Recognition of a DnaA N-terminal domain by a helical minibinder

A phenylalanine on one helix of the target was the most distinctive residue of this site, offering an aromatic face for a binder to close around. Tryptophans lay nearby, and beyond them ran a stretch of small, mostly polar side chains. The target was a DnaA N-terminal domain-containing protein from the bacterial candidate phyla, and the binder was a 93-residue minibinder.

Target sequence: MNSEELWQAVLAQLQLSLSPASFTTWFKNTKISSLEKNTAIISVPNSFVKEWLEQKYTKTILKILHSLNEDIKEIRYEIKSVKKEEKSRETLLF

Starting binder: VSLLKELTEEFKEIAEFIRELKKDKPDESFYRDMAITISSFITYVTKSFRDNGISDDTISRFISRVTEELLSEFKGSGDDDAKDYFRDFLFRV

The two are predicted to dock like this:
Amino acid sequence: MNSEELWQAVLAQLQLSLSPASFTTWFKNTKISSLEKNTAIISVPNSFVKEWLEQKYTKTILKILHSLNEDIKEIRYEIKSVKKEEKSRETLLF
Amino acid sequence: VSLLKELTEEFKEIAEFIRELKKDKPDESFYRDMAITISSFITYVTKSFRDNGISDDTISRFISRVTEELLSEFKGSGDDDAKDYFRDFLFRV
Repeated sequence: MNSEELWQAVLAQLQLSLSPASFTTWFKNTKISSLEKNTAIISVPNSFVKEWLEQKYTKTILKILHSLNEDIKEIRYEIKSVKKEEKSRETLLF
Repeated sequence: VSLLKELTEEFKEIAEFIRELKKDKPDESFYRDMAITISSFITYVTKSFRDNGISDDTISRFISRVTEELLSEFKGSGDDDAKDYFRDFLFRV
């Protein structure tokens, strides 16, 4: 299972337990940016989301990740600077 | 409705989170990221309530209450300009 497939599986499980508003707010623009032997590095859209996920969701995310790939023992976060302005403009064009 | 209670609790957790993070004296870019993120959440909450048949009057009262709770985290000295910026940004959506 590659990192993209792995993250989609994590998101699918989180989506089952969260309201649509909460899921979209915290997880829509996230991905695994690199998958090392024991560590998944998660890309997040900004510093506020990073701090929130670190405090509120790290244990939950790690539990799901470990259930899918037992080698993963740790997660870390990095900030990806660009957000979804393109999606909003694309929605308006439709 | 359990959706209303669930989202009320999440907003309360966000307010508590902001209170704790202010102790680290974050910069303006962090507050901008916070305002953008919370404004998006409010937009998604409003959509979710409407999709579940919650009246505009109930939505308005909920948003007013949770916004006031969030803004109360900026009552401290030295926060007035940040409070005005944060309030204006939250209501741009």

All structures and binding effects described here were computed, and none was measured. The binder's first two helices covered that phenylalanine, target F48, together with target W26 and W52. In each round a script made substitutions in the parent, the best binder so far, which was replaced only by a variant predicted to bind better.

1. The first round changed L to K at position 3, L to F at 7, I to Y at 14 and D to H at 33. Binder L3 and L7 had grazed the target around S19, I14 had rested on target W26 and W52, and D33 had hydrogen-bonded to target S47. By prediction, the variant should bind far less tightly than the parent. It could not be placed reliably, so crowding of the tryptophans by the larger Y14 remained a conjecture.

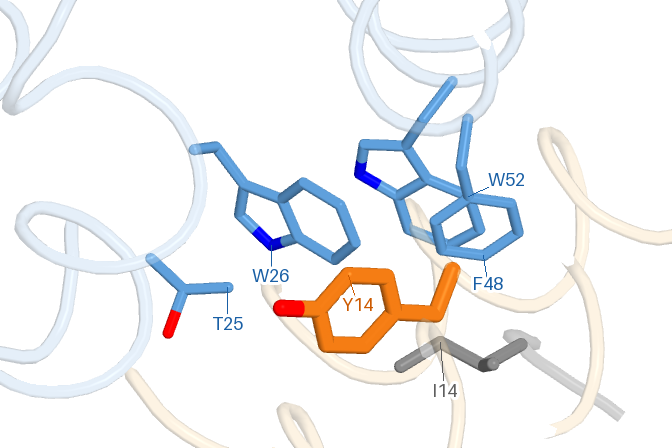
I to Y at position 14, laid onto the parent's pose near target W26, F48 and W52, with the old side chain gray, the new one orange and target residues blue. Only one of the repeated predictions is pictured each time, with dashes for its possible hydrogen bonds; the text goes by what most predictions agree on, which may be fewer bonds.

2. The substitutions were E to H at position 10, F to E at 17, F to H at 30 and T to W at 37. Binder E10 had hydrogen-bonded to target S22 and W26, and the others had all touched target F48. Benchmarked against the parent, the variant ranked far lower for predicted binding. No dependable complex emerged. Polar replacements for the phenylalanines, together with a bulky indole, may have spoiled the nonpolar enclosure around F48.

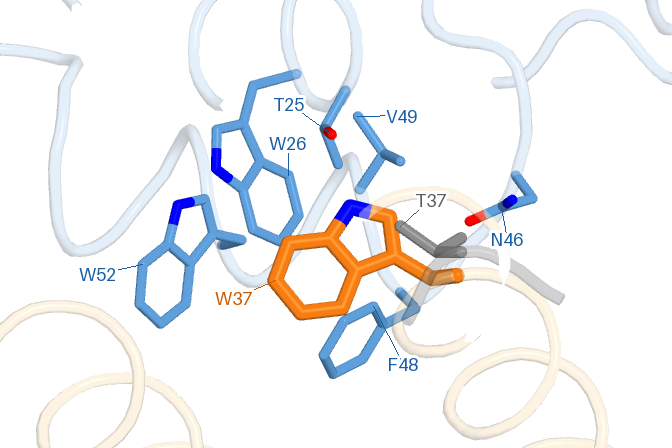
T to W at position 37, laid onto the parent's pose near target W26, N46 and F48.

3. This round changed E to P at position 13, I to N at 14, M to L at 34 and Y to I at 44. On the target, the old residues had respectively brushed W52, covered both tryptophans, touched F48, and lain across A21, T24 and T25. The variant's computed binding was judged far worse than the parent's. Its placement was uncertain, but proline could have distorted helix 1, and asparagine was probably too polar for the tryptophan faces.

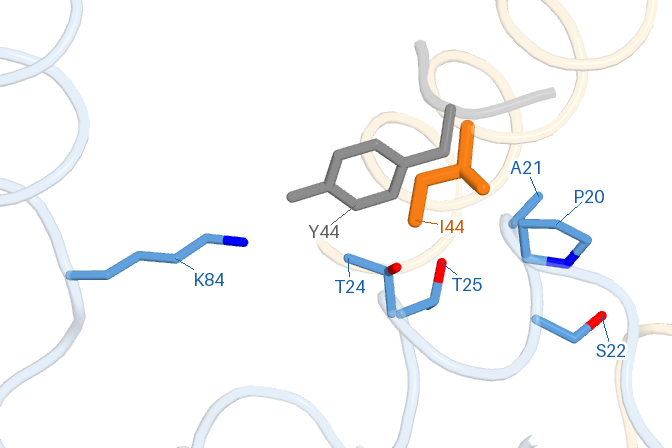
Y to I at position 44, laid onto the parent's pose near target A21, T24 and T25.

4. Helix 1 received L to S at position 3, E to S at 6, I to Y at 14 and L to W at 21. Only I14, on the target tryptophans, had been well engaged, while the rest skimmed target S19 or E51. Predicted affinity was greatly diminished versus the parent. No trustworthy arrangement was found. The recurrence of Y14 suggested limited room there, although that substitution was not isolated.

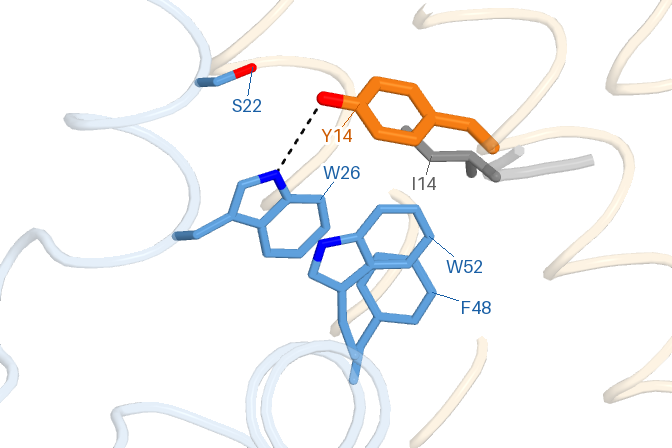
I to Y at position 14, with target S22, W26, F48 and W52.

5. A single substitution, L to Y at position 7, replaced a leucine that had scarcely reached target S19 and S22. The calculations indicated that it favored complex formation, and the variant became the parent. Y7 lay against target S19 and A21, and binder E10 exchanged its hydrogen bond to target W26 for one to S19. The longer, flat side chain probably covered these small residues better than leucine could.

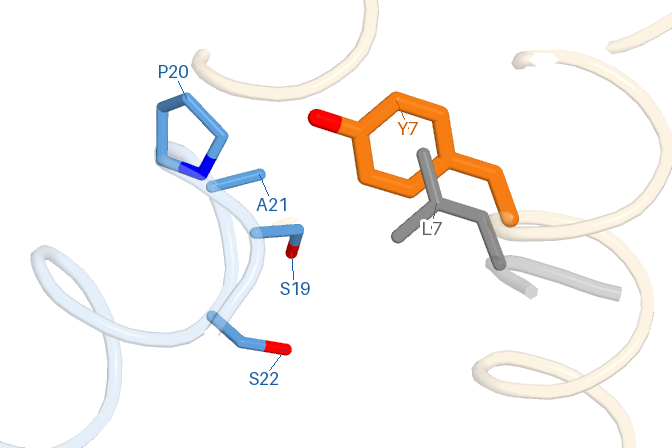
L to Y at position 7, with target S19, P20, A21 and S22.

6. Next came L to Q at position 21, F to L at 30, D to L at 33 and I to V at 38. Binder L21, F30 and I38 had all touched target F48, and D33 had bonded to target S47. With these introduced, the forecast was for much looser binding. L30 kept F48 but lost target S47 and E51, while Q21 and V38 withdrew from F48. The S47 bonds vanished, as did the one from binder T37 to target N46. The combined erosion of packing and polar contacts was the likely cause.

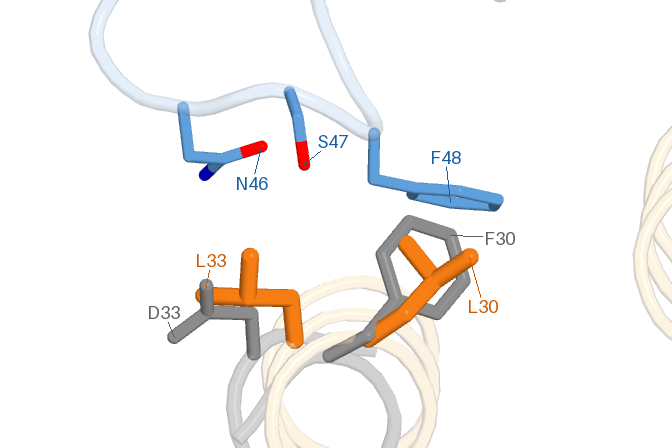
D to L at position 33 and F to L at 30, with the old binder laid onto the new pose near target N46, S47 and F48.

7. The substitutions were E to D at position 6, E to A at 10, L to I at 21 and D to F at 33. Binder E6 had grazed target S19, E10 had bonded to target S19 and S22, L21 had touched target F48 and E51, and D33 had bonded to target S47. The variant was expected to bind far less tightly than the parent. No reliable structure explained this, though neither alanine nor phenylalanine could have supplied the former side-chain hydrogen bonds.

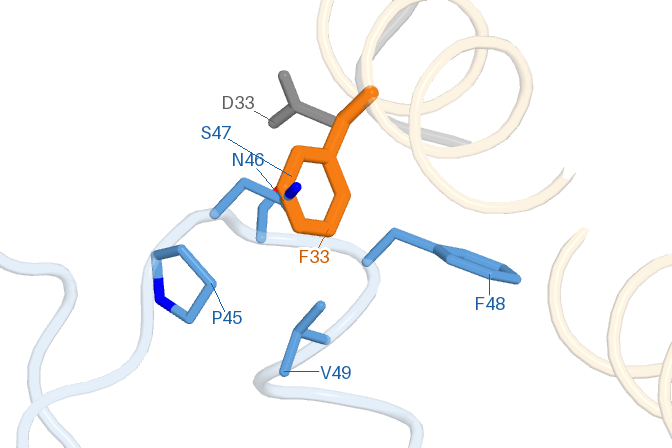
D to F at position 33, laid onto the parent's pose near target N46, S47 and F48.

8. D to A at position 33 removed a carboxylate that had lain beside target N46 and bonded to the side chain and backbone of target S47. The variant ranked about equally with the parent for predicted binding and was not kept. A33 retained only the N46 contact. The hydrogen bonds evidently added little, perhaps because they barely repaid the cost of taking aspartate out of water. Their loss alone was therefore unlikely to explain rounds 1, 6 and 7.

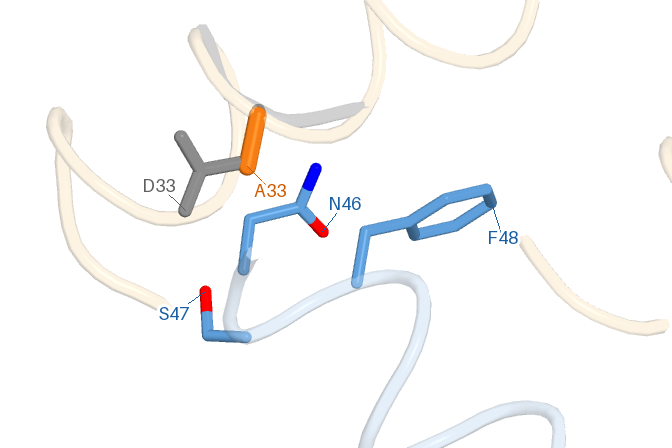
D to A at position 33, with target N46, S47 and F48.

9. S to K at position 40 lengthened a helix 2 residue that had just reached target T25. Computed binding was judged equivalent, and the parent stayed. Lysine made the same marginal contact, presumably leaving its charge in solvent.

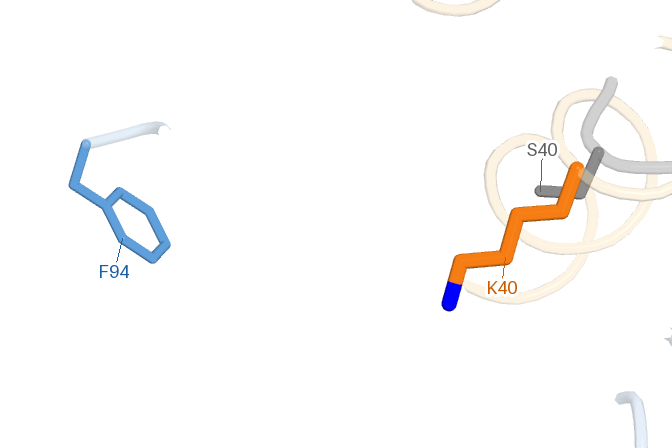
S to K at position 40, with target F94.

10. This round changed E to R at position 6, P to R at 26, Y to E at 44 and D to R at 57. Binder E6 had skimmed target S19 and Y44 had covered target A21, T24 and T25, whereas P26 and D57 had no lasting contact. Predicted affinity improved, and the variant became the parent. R6 lay along target S19 and hydrogen-bonded to the backbone of target S17, while R26 reached from a loop to form a salt bridge with target E51. E44 kept A21 and T24, and R57 stayed off the interface. The new polar contacts at the rim plausibly helped, but no substitution could be credited separately.

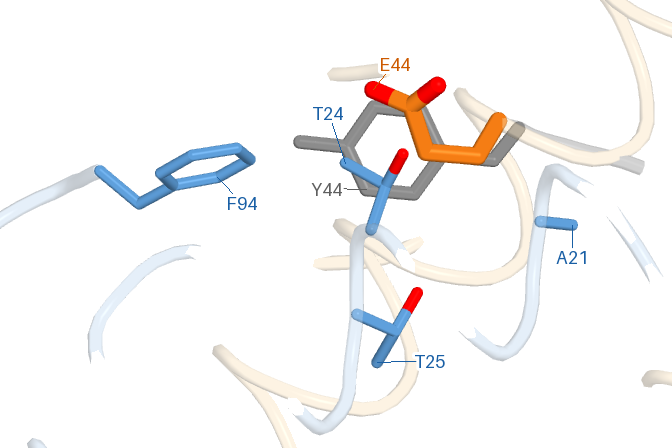
Y to E at position 44, with target A21, T24 and T25.

11. The substitutions were R to Y at position 6, E to Q at 10, I to E at 38 and S to M at 40. On the target, the old residues had respectively bonded to S17, bonded to S19 and S22, pressed on F48 and grazed T25. The calculations indicated that the set strongly disfavored complex formation. The S17 and S19 bonds disappeared, and E38 hardly met F48. These losses, with a charge beside the aromatic ring, probably outweighed a new salt bridge from binder E13 to target K56.

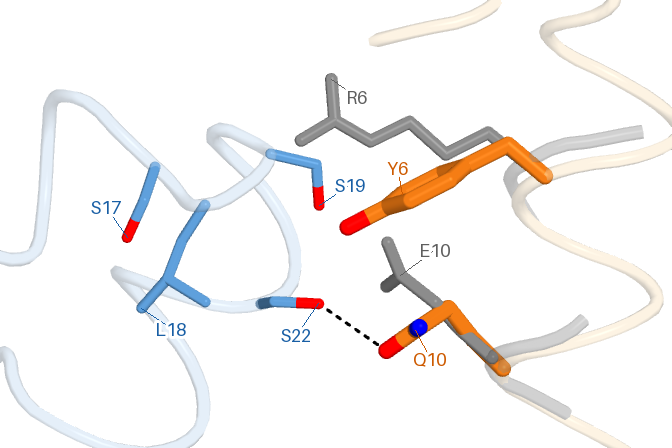
R to Y at position 6 and E to Q at 10, with target S17, S19 and S22.

12. This variant carried M to L at position 34, I to V at 38, S to A at 77 and F to L at 89. Of these, only M34 and I38 had steadily contacted the target, both at F48. The forecast was for steady binding, and the parent remained. L34 and V38 still touched F48, and binder V45 gained target A21 as binder L21 lost F48. The lining around F48 apparently tolerated modest changes that kept it nonpolar.

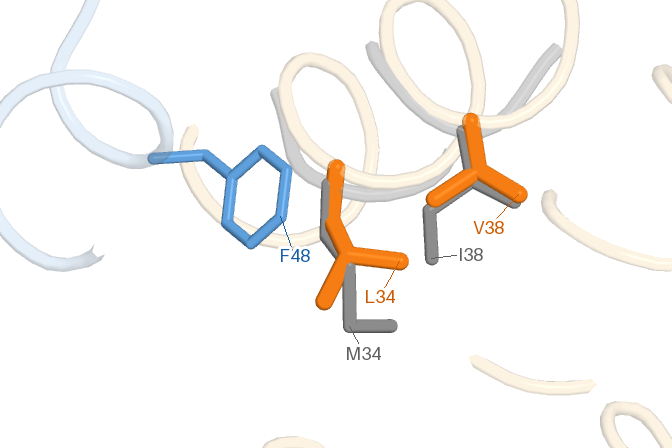
M to L at position 34 and I to V at 38, with target F48.

13. The round changed R to L at position 6, E to T at 13, E to P at 44 and F to Y at 89. Binder R6 had bonded to target S17, E13 had brushed target W52, E44 had touched target A21 and T24, and F89 had stood apart. The variant was expected to bind less tightly than the parent. L6 lost the S17 bond, P44 lost T24, and binder D33 released the backbone of target S47. Proline may also have strained helix 2.

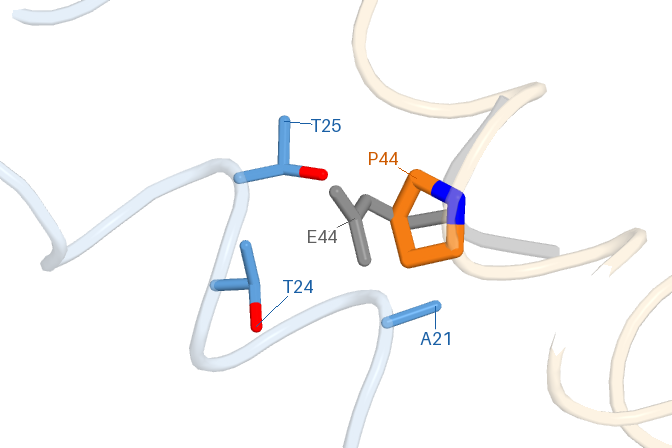
E to P at position 44, with target A21, T24 and T25.

14. T to N at position 8 altered a helix 1 residue with no persistent target contact. Benchmarked against the parent, the variant ranked about equally for predicted binding and was set aside. Asparagine likewise found no partner, consistent with a position outside the binding face.

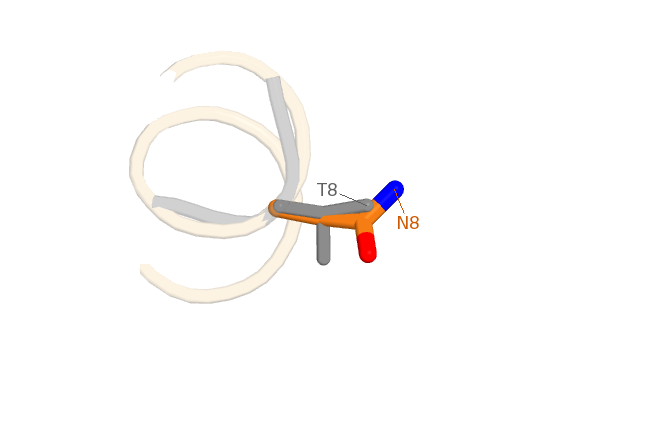
T to N at position 8, with no target residue near enough to draw.

15. E to Q at position 44 neutralized a side chain lying on target A21 and T24. Modelled binding was judged equivalent, so the parent stood. Glutamine kept the same contacts, which suggested that negative charge here had not driven the gain in round 10.

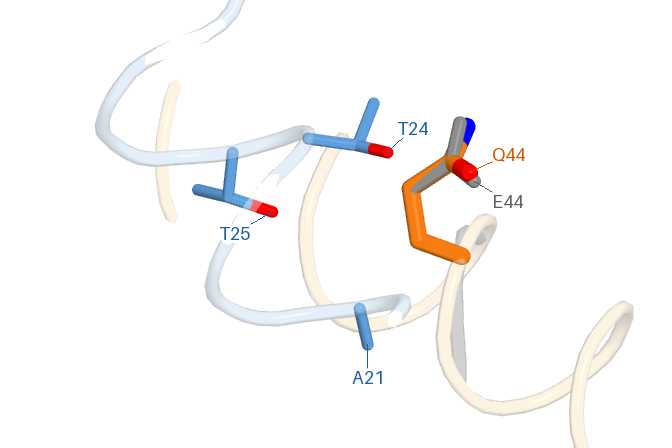
E to Q at position 44, with target A21, T24 and T25.

16. Helix 1 received Y to Q at position 7, I to V at 14, F to N at 17 and L to F at 21. Binder Y7 had covered target S19 and A21, and the others had lain over the target's aromatic cluster. Predicted affinity was diminished versus the parent. Q7 barely reached its partners, V14 lost target W26, and binder R6 lost its bond to target S17. F21 took over the old contacts of F17 with target F48, E51, W52 and Q55, and N17 bonded to target K56, but this rearrangement apparently did not compensate.

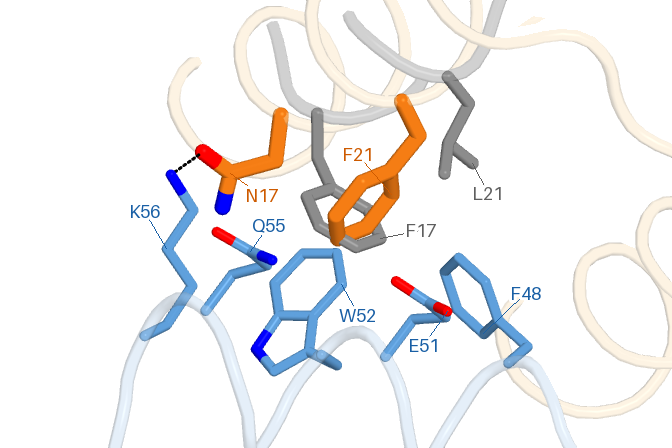
F to N at position 17 and L to F at 21, with target F48, E51, W52, Q55 and K56.

17. T to G at position 67 removed a helix 3 side chain lying off the interface. The calculations indicated that it was neutral toward complex formation, and the parent was retained. Glycine also made no steady contact, and its tendency to loosen helices did not show in the result.

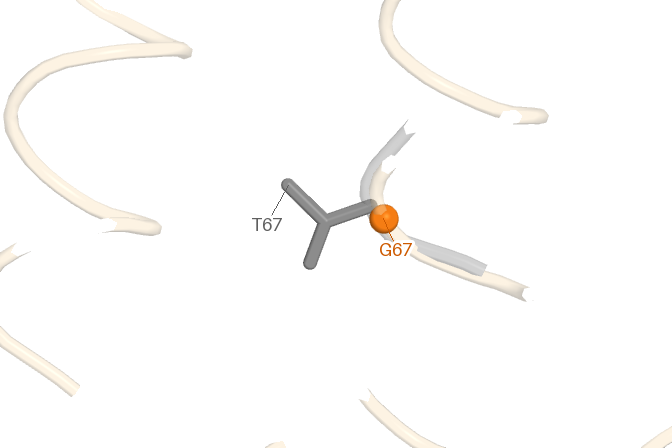
T to G at position 67, with no target residue near enough to draw.

18. The substitutions were I to T at position 14, R to W at 26, F to W at 30 and F to V at 41. On the target, the old residues had respectively covered both tryptophans, paired with E51, spanned S47, F48 and E51, and touched A21 and T25. With these introduced, much looser binding was forecast. T14 lost target W26, binder W26 and W30 both lost target E51, and V41 lost target A21. Thinner packing and the missing salt bridge probably shared responsibility.

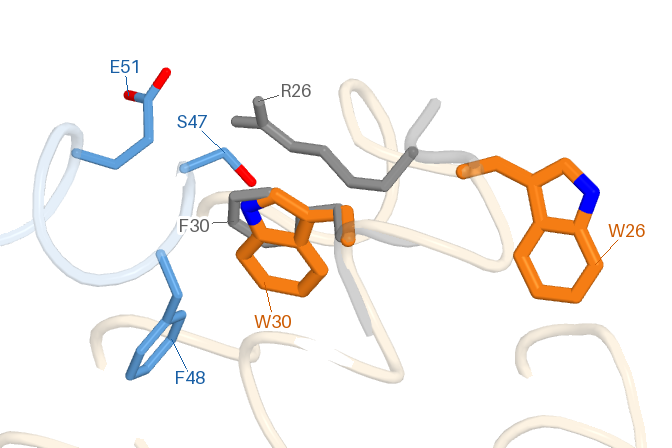
F to W at position 30 and R to W at 26, with target S47, F48 and E51.

19. F to W at position 41 enlarged a ring resting on target A21 and T25. The variant was expected to bind about as well as the parent and was not adopted. Tryptophan touched the same residues, so its extra surface seemed to find room but no further partner.

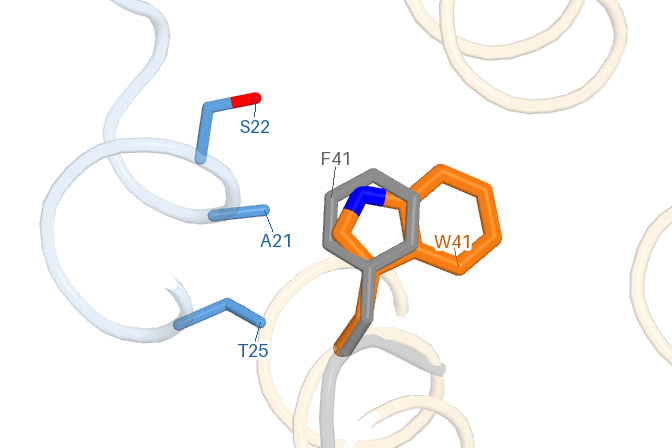
F to W at position 41, with target A21, S22 and T25.

The best design was the variant from round 10, which carried Y7 from round 5 along with R6, R26, E44 and R57. It was predicted to bind far better than the starting binder, with a confidently modelled interface.

Final binder: VSLLKRYTEEFKEIAEFIRELKKDKRDESFYRDMAITISSFITEVTKSFRDNGISDRTISRFISRVTEELLSEFKGSGDDDAKDYFRDFLFRV

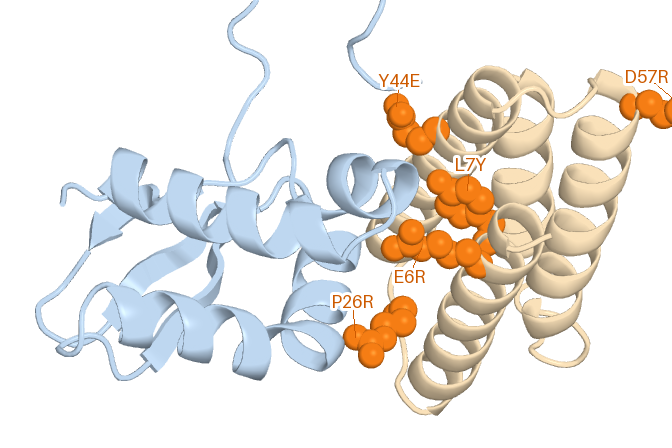
The final complex, with the target pale blue, the binder pale orange and side chains that differ from the start as orange spheres.

The predictions favored a nonpolar enclosure for target F48, built from binder F17, L21, F30, M34 and I38 and edged by T37, with I14 spanning target W26 and W52. Leucine at 34 and valine at 38 were tolerated together. Over the target's small residues from S19 to T25, the predictions favored aromatic rings at binder positions 7 and 41, with E10 hydrogen-bonding to the serines. Tyrosine at 7 was the only substitution predicted to help on its own. At the rim, arginines at 6 and 26 suited the backbone of target S17 and the charge of target E51, although they arrived in a group. Binder positions 8, 33, 40, 44 and 67 each accepted the single substitution tried.

The changes to avoid, judged from variants with several substitutions and weaker predicted binding, were polar or charged residues in the enclosure around target F48, larger or smaller replacements for binder I14, loss of the hydrogen bonds from binder positions 6 and 10, and proline within either binding helix.